The target is an ester cyclase from Burkholderiales.

Target sequence: MPNSAENIAITRRLSAAIGNKDFEAIGQLISPNYAHARPGLADTLPSIVPKGPKPADPVQGFLAAIEAVHANFETWHVIVDEEVASGDTVVSRQRIVGRYRYRVEGSSIDKPAFEFPMVVMFKIKDSRVVRVWALGDELGFLKALGIAVPPLRKALP

Starting minibinder sequence: GFKFFLKKLDDDDDDDDDDDKLYKEFLRRVMEYIERLLEEYFELDDVSEEEREREFRSLLSIVMVTLPFSFDFFPGFDLNKFQKLARKVFR

The predicted pose of the binder on its target:
């Protein structure tokens, strides 16, 4: 019999630990071989932001990202709306619900509240999350924060 | 636009910490990249300096709010410190 209920419980514990800043629990719930992919703006960041050396420890890289999230967002909570589990995979339809910690430059709204719908695909191995693939409504997220994407003035020839 | 913010970065308070020099260099590289994006994808010859500055700020805002989702930071990089510097310069 598949361990679908156990795998769902693992992903729910990880989601809760992220929102609660429970770094010890996060470290116990993710694999030392953890890998993460987030198509969209994350694919753009390597070409926009200068990079230092990659972390030697993927767990430490993930923990640093979660720490930065909480430093930039006053609240950051994962709400799980639906889940489907099959084999080693859990697919979760989620919303990140939170509040940015600062005024976004150019916005009249201080500390804007937002919802960020996303689909997260988890791979579970040895009762730990070993891989995540996630896709979110990033345009909706930017709009909720009051960020306008500049219009293109000149299309490529 | 870019020249204004570059001057603010160069006029910023000196810290005694070598890490502050590292974060200033990273911010400079981000600003240079944004300037290249503006030149490549936007017609700058016909826009006011105010409009150019507004578009620069918008692209920077996109970068700054999306940084926490990057998983490729090296050990010891303090994203919070970098973002505080950026907010000070782009105030």
């Amino acid at each position: 019999m598949p361990n679908s209920a156990e795998n769902i419980a693992i992903t729910r514990r990880l989601s809760a630990a992220i929102g609660n800043k429970d770094f010890e629990a996060i470290g116990q719930l993710i694999s030392p071989n953890y890998a993460h992919a987030r198509p969209g703006l994350a694919d753009t960041l390597p070409s926009i932001v200068p990079k230092g050396p990659k972390p030697a420890d993927p767990v430490q890289g993930f923990l640093a990202a979660i720490e930065a999230v909480h430093a930039n967002f006053e609240t950051w909570h994962v709400i799980v709306d639906e889940e489907v589990a099959s084999g080693d995979t859990v697919v979760s339809r989620q919303r990140i619900v939170g509040r940015y910690r600062y005024r976004v430059e150019g916005s009249s709204i201080d500390k804007p509240a937002f919802e960020f719908p996303m689909v997260v695909m988890f791979k579970i191995k040895d009762s730990r999350v070993v891989r995540v693939w996630a896709l979110g409504d990033e345009l909706g997220f930017l709009k909720a924060l009051g960020i306008a994407v500049p219009p293109l003035r000149k299309a490529l020839p | 636009g870019f020249k204004f913010f570059l001057k603010k970065l160069d006029d910023d308070d000196d810290d005694d910490d070598d890490d502050d020099k590292l974060y200033k260099e990273f911010l400079r590289r981000v600003m240079e990249y944004i300037e290249r994006l503006l030149e490549e994808y936007f017609e700058l010859d016909d826009v006011s300096e105010e409009e150019r500055e507004r578009e620069f700020r918008s692209l920077l805002s996109i970068v700054m709010v999306t940084l926490p989702f990057s998983f490729d930071f090296f050990p010891g990089f303090d994203l919070n410190k970098f973002q505080k510097l950026a907010r000070k310069v782009f105030r």

All structures and binding effects here are computed predictions, untested by experiment.

## Mutant 1

Do R to Y at position 57 and P to A at position 68 make the binder bind more poorly than its parent, the starting design?

Result: Yes, predicted binding is poorer. Neither design settles into a reliable pose, so contacts cannot say why.

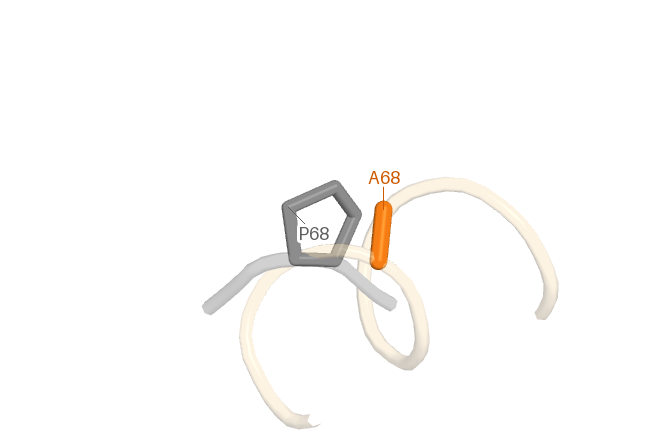
P to A at position 68, parent overlaid on the mutant's pose, with the old side chain gray, the new orange, and no target residue (blue elsewhere) within range. These views use one predicted model apiece and draw its polar contacts as dashes; a bond that most other predictions lack is treated as absent in the text.

## Mutant 2

Should S to H at position 61 with F to K at position 71 be considered a downgrade?

Result: Yes, a predicted downgrade. The binder's placement remains uncertain, and neither mutation can be blamed alone.

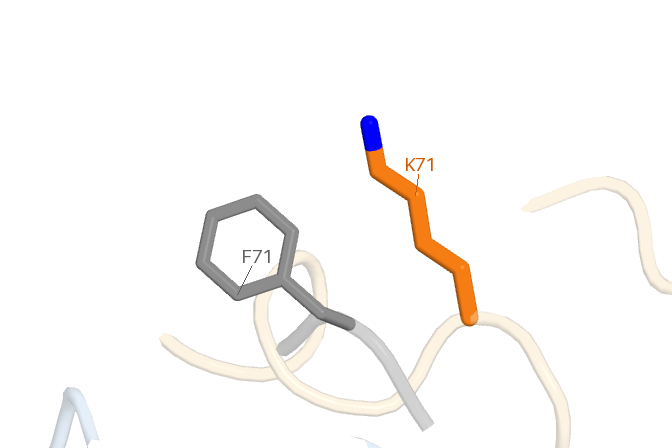
F to K at position 71, parent overlaid on the mutant's pose, with no target residue near enough to draw.

## Mutant 3

Could S to Y at position 61 and V to L at position 65 give a tighter hold?

Result: No, the modeled hold stays similar. These larger side chains produce no dependable pose, and the parent is kept.

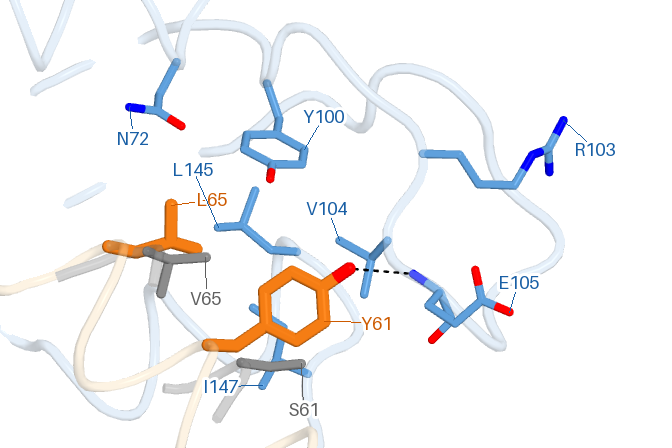
S to Y at position 61 and V to L at position 65, with target residues including Y100, E105 and I147.

## Mutant 4

Is L to F at position 59 an upgrade or a downgrade?

Result: Neither; the prediction is a sideways move. The new ring in helix 3 finds no consistent partner on the target and is not retained.

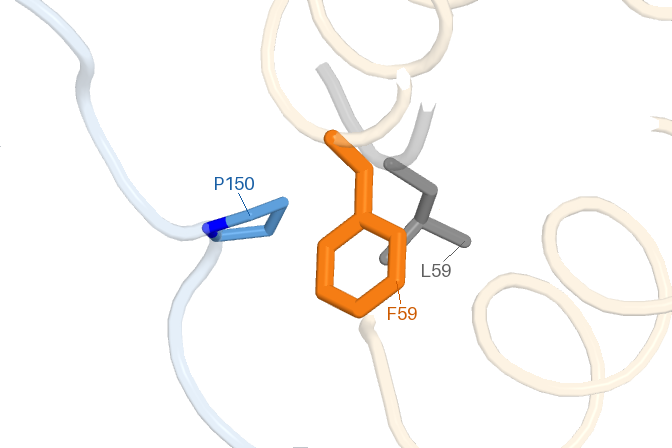
L to F at position 59, with target P150.

## Mutant 5

Do R to A at position 57 and F to M at position 74 make a stronger binder?

Result: No, computed binding is equivalent. There is still no trustworthy pose to interpret, and the parent stays.

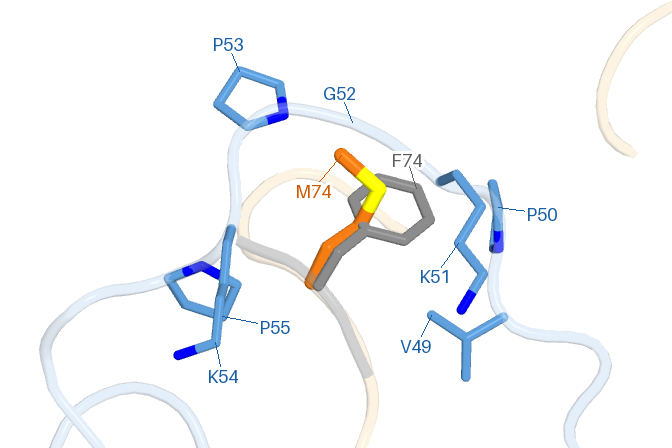
F to M at position 74, with target V49 through P55.

## Mutant 6

Would P to T at position 68 disrupt binding?

Result: Yes, predicted binding suffers. Proline's rigid ring may help shape this part of helix 3, though no reliable contacts support that inference.

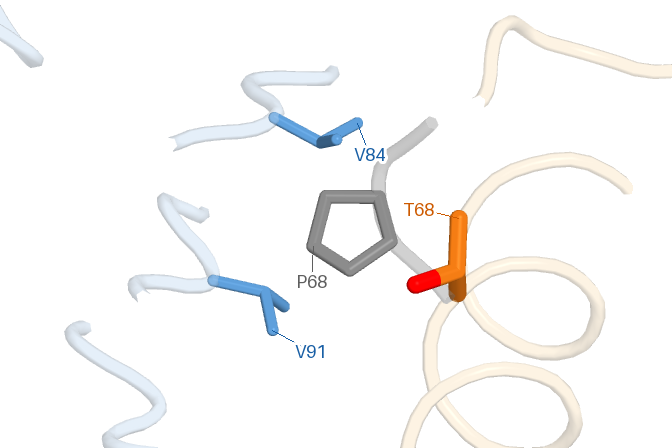
P to T at position 68, parent overlaid on the mutant's pose, with target V84 and V91.

## Mutant 7

Is it true that R to Q at position 57 with P to A at position 68 weakens binding?

Result: Yes, weaker binding is expected, again with an unresolved pose. Every mutant that replaces binder P68 fares worse, suggesting that the proline matters.

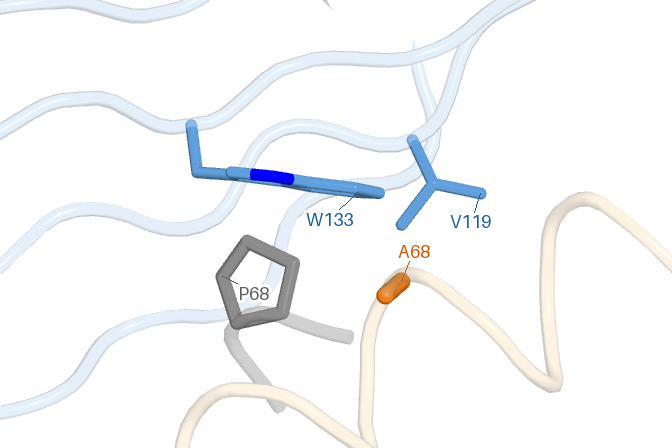
P to A at position 68, parent overlaid on the mutant's pose, with target V119 and W133.

## Mutant 8

Do L to Y at position 22 and T to M at position 66 amount to a downgrade?

Result: No, a predicted upgrade, and this becomes the parent. Contacts can now be read. In helix 2, binder Y22 rests against target P50 and hydrogen-bonds to its backbone. In helix 3, binder M66 meets target L41, E138 and F141, a partly hydrophobic patch that plausibly suits a flexible, nonpolar side chain. Either mutation, or both, could be responsible.

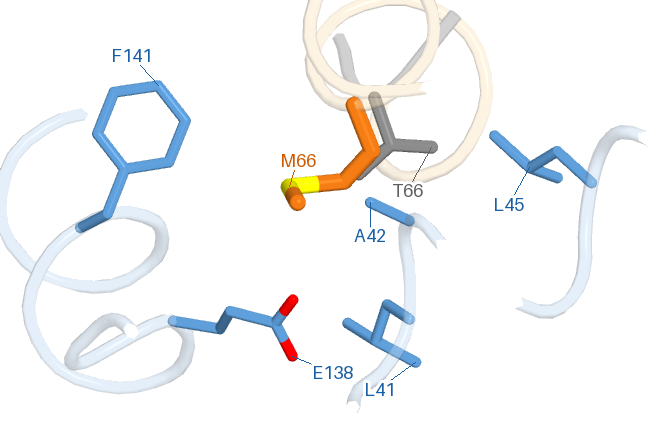
T to M at position 66, with target L41, A42, L45, E138 and F141.

## Mutant 9

Could P to S at position 75 and Q to H at position 83 tighten the hold?

Result: Yes, the modeled hold is far tighter, and both carry forward. In helix 4, binder H83 keeps glutamine's hydrogen bond to target N72 and adds packing against target Y102. Loop position 75 gives up target P55 and only grazes target P53.

Elsewhere, the backbones of binder M64 and V65 gain hydrogen bonds to target N72, and binder Y33 gains one to the backbone of target T44, while binder F69 leaves target F116. The histidine ring, a freer loop, or both may seat the binder better.

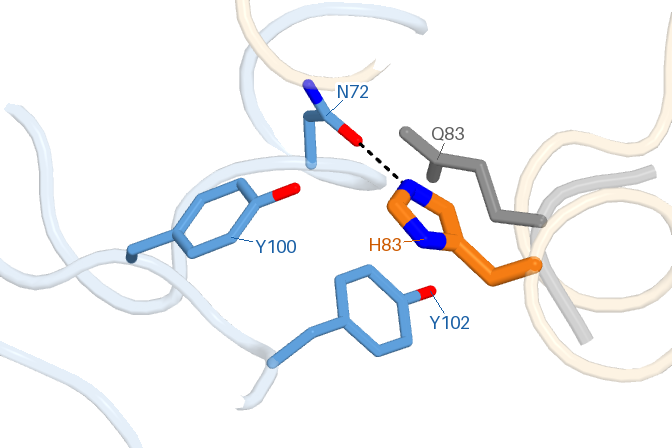
Q to H at position 83, parent overlaid on the mutant's pose, with target N72, Y100 and Y102.

## Mutant 10

Is F to M at position 69 with F to Y at position 90 an upgrade or a downgrade?

Result: A large predicted downgrade. Binder F69, in helix 3, sits among target F73, W76 and F141. Methionine trades target F73 for F116, and may fill this aromatic pocket less well than a ring. In helix 4, binder Y90 leans on target E105, which phenylalanine only brushed. Binder Y33 and M64 each lose a hydrogen bond too, so the cause is not isolated.

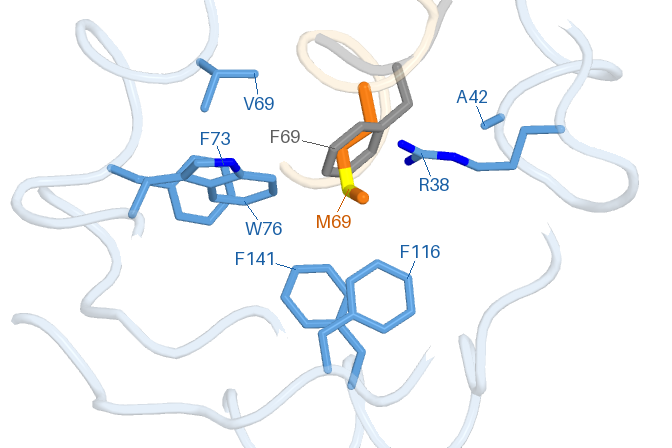
F to M at position 69, with target residues including F73, W76, F116 and F141.

## Mutant 11

Does R to P at position 87 make a stronger binder?

Result: No, it is predicted to be far weaker. Proline removes a positive charge near target R103, but scarcely reaches target E105 and probably distorts helix 4. Consistent with a wider shift, binder F26 loses target I48, and binder R57 stops packing against target E105.

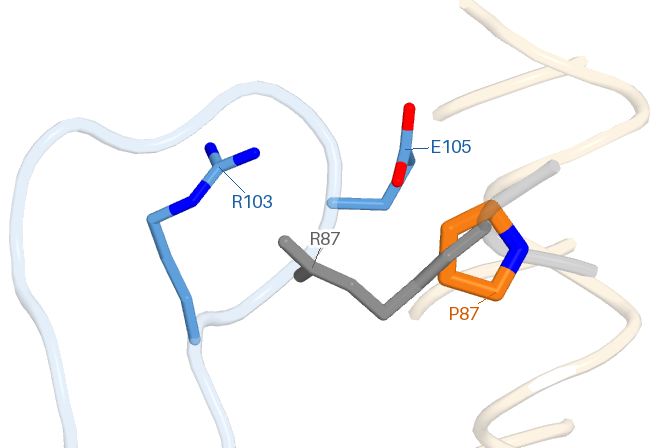
R to P at position 87, with target R103 and E105.

## Mutant 12

Would F to Y at position 42 disrupt binding?

Result: No, modeled binding looks undisturbed. Either ring at this loop position lies against target P150, P151 and L152. Binder E51 and E55 gain salt bridges to target R153 without evident benefit, and the parent stays.

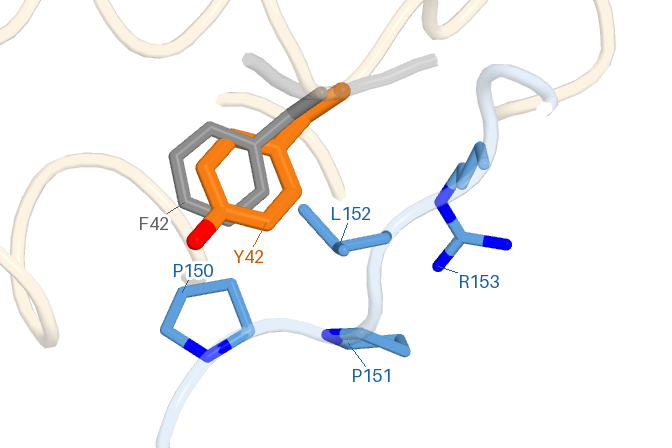
F to Y at position 42, with target P150 through R153.

## Mutant 13

Is binding poorer with Y to I at position 33 and F to E at position 74?

Result: Yes, far poorer in the prediction. Binder Y33, in helix 2, hydrogen-bonds to target T44 and contacts target T44, L45 and I48; isoleucine keeps only I48. Binder loop residue F74 covers target G52 and P53, whereas glutamate keeps only P53, which offers its charge no partner. Losing either ring could explain the drop.

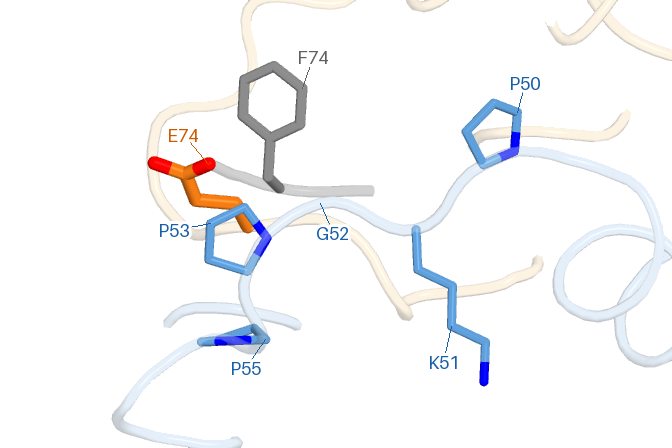
F to E at position 74, with target residues including G52 and P53.

## Mutant 14

Should L to W at position 79 count as a downgrade?

Result: No, a computed upgrade, making this the parent. In helix 4, tryptophan keeps leucine's contacts with target A68 and A71 and extends to N72. The small alanines probably leave room for its broad ring. Binder E51 and E55 also form salt bridges with target R153, although the backbone hydrogen bonds gained in mutant 9 disappear.

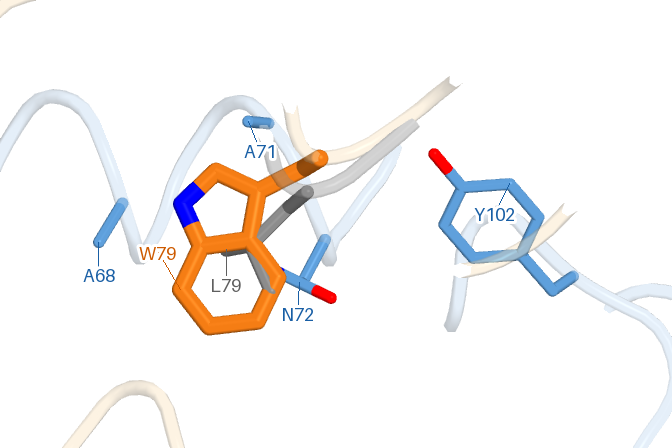
L to W at position 79, with target A68, A71, N72 and Y102.

## Mutant 15

Could Y to F at position 33 and F to Y at position 42 give a tighter hold?

Result: No, the expected hold is similar, and neither is kept. Binder position 33 loses its hydrogen bond to target T44, while position 42 gains one to the backbone of target P150. Both rings keep their packing, so the hydroxyl changes may cancel or simply matter little.

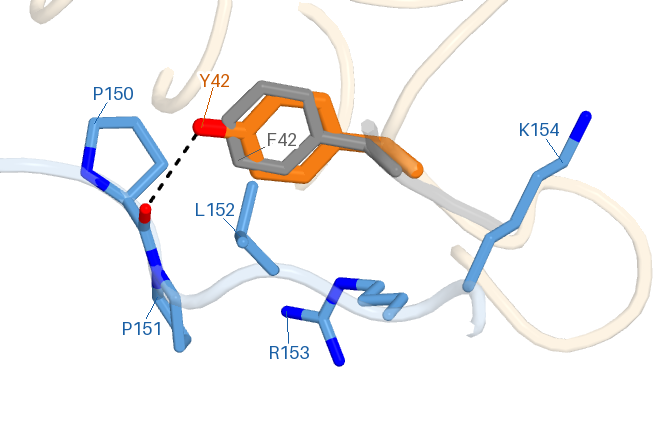
F to Y at position 42, with target P150 through K154.

## Which design comes out best?

Mutant 14 does, with a confidently modeled interface and far better predicted binding than the start. It carries Y22, M66, S75, W79 and H83.

Final sequence: GFKFFLKKLDDDDDDDDDDDKYYKEFLRRVMEYIERLLEEYFELDDVSEEEREREFRSLLSIVMVMLPFSFDFFSGFDWNKFHKLARKVFR

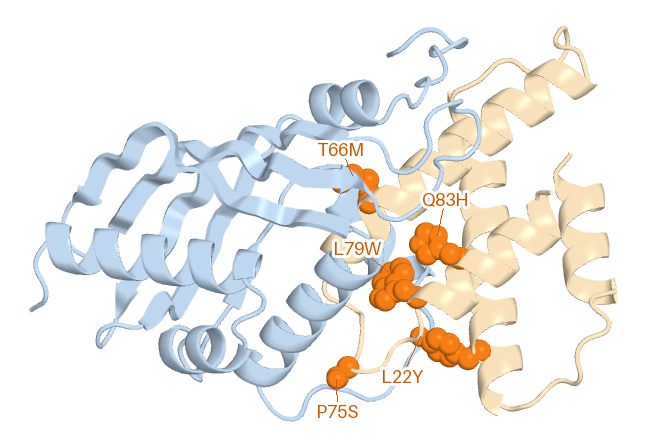
The final complex, with the target pale blue, the binder pale orange and side chains that differ from the start as orange spheres.

## What does this target want from a binder?

The predictions favor broad aromatic and nonpolar packing, supported by polar contacts. The clearest single gain is a large ring at binder position 79, over target A68, A71 and N72. Paired mutations support hydrogen-bonding rings at binder position 22, by target P50, and position 83, by target N72 and Y102. They also support methionine at binder position 66, by target L41 and F141, and serine at position 75, which hydrogen-bonds to target E67 in the final model.

The predictions also favor keeping binder P68 and, on evidence from paired mutations, aromatic side chains at binder positions 33, 69 and 74. Binder position 42 accepts either F or Y against target P150 through L152. They disfavor proline at position 87 in helix 4 and, less certainly, a charged replacement for binder F71 or F74. An added hydrogen bond or salt bridge does not by itself ensure better predicted binding.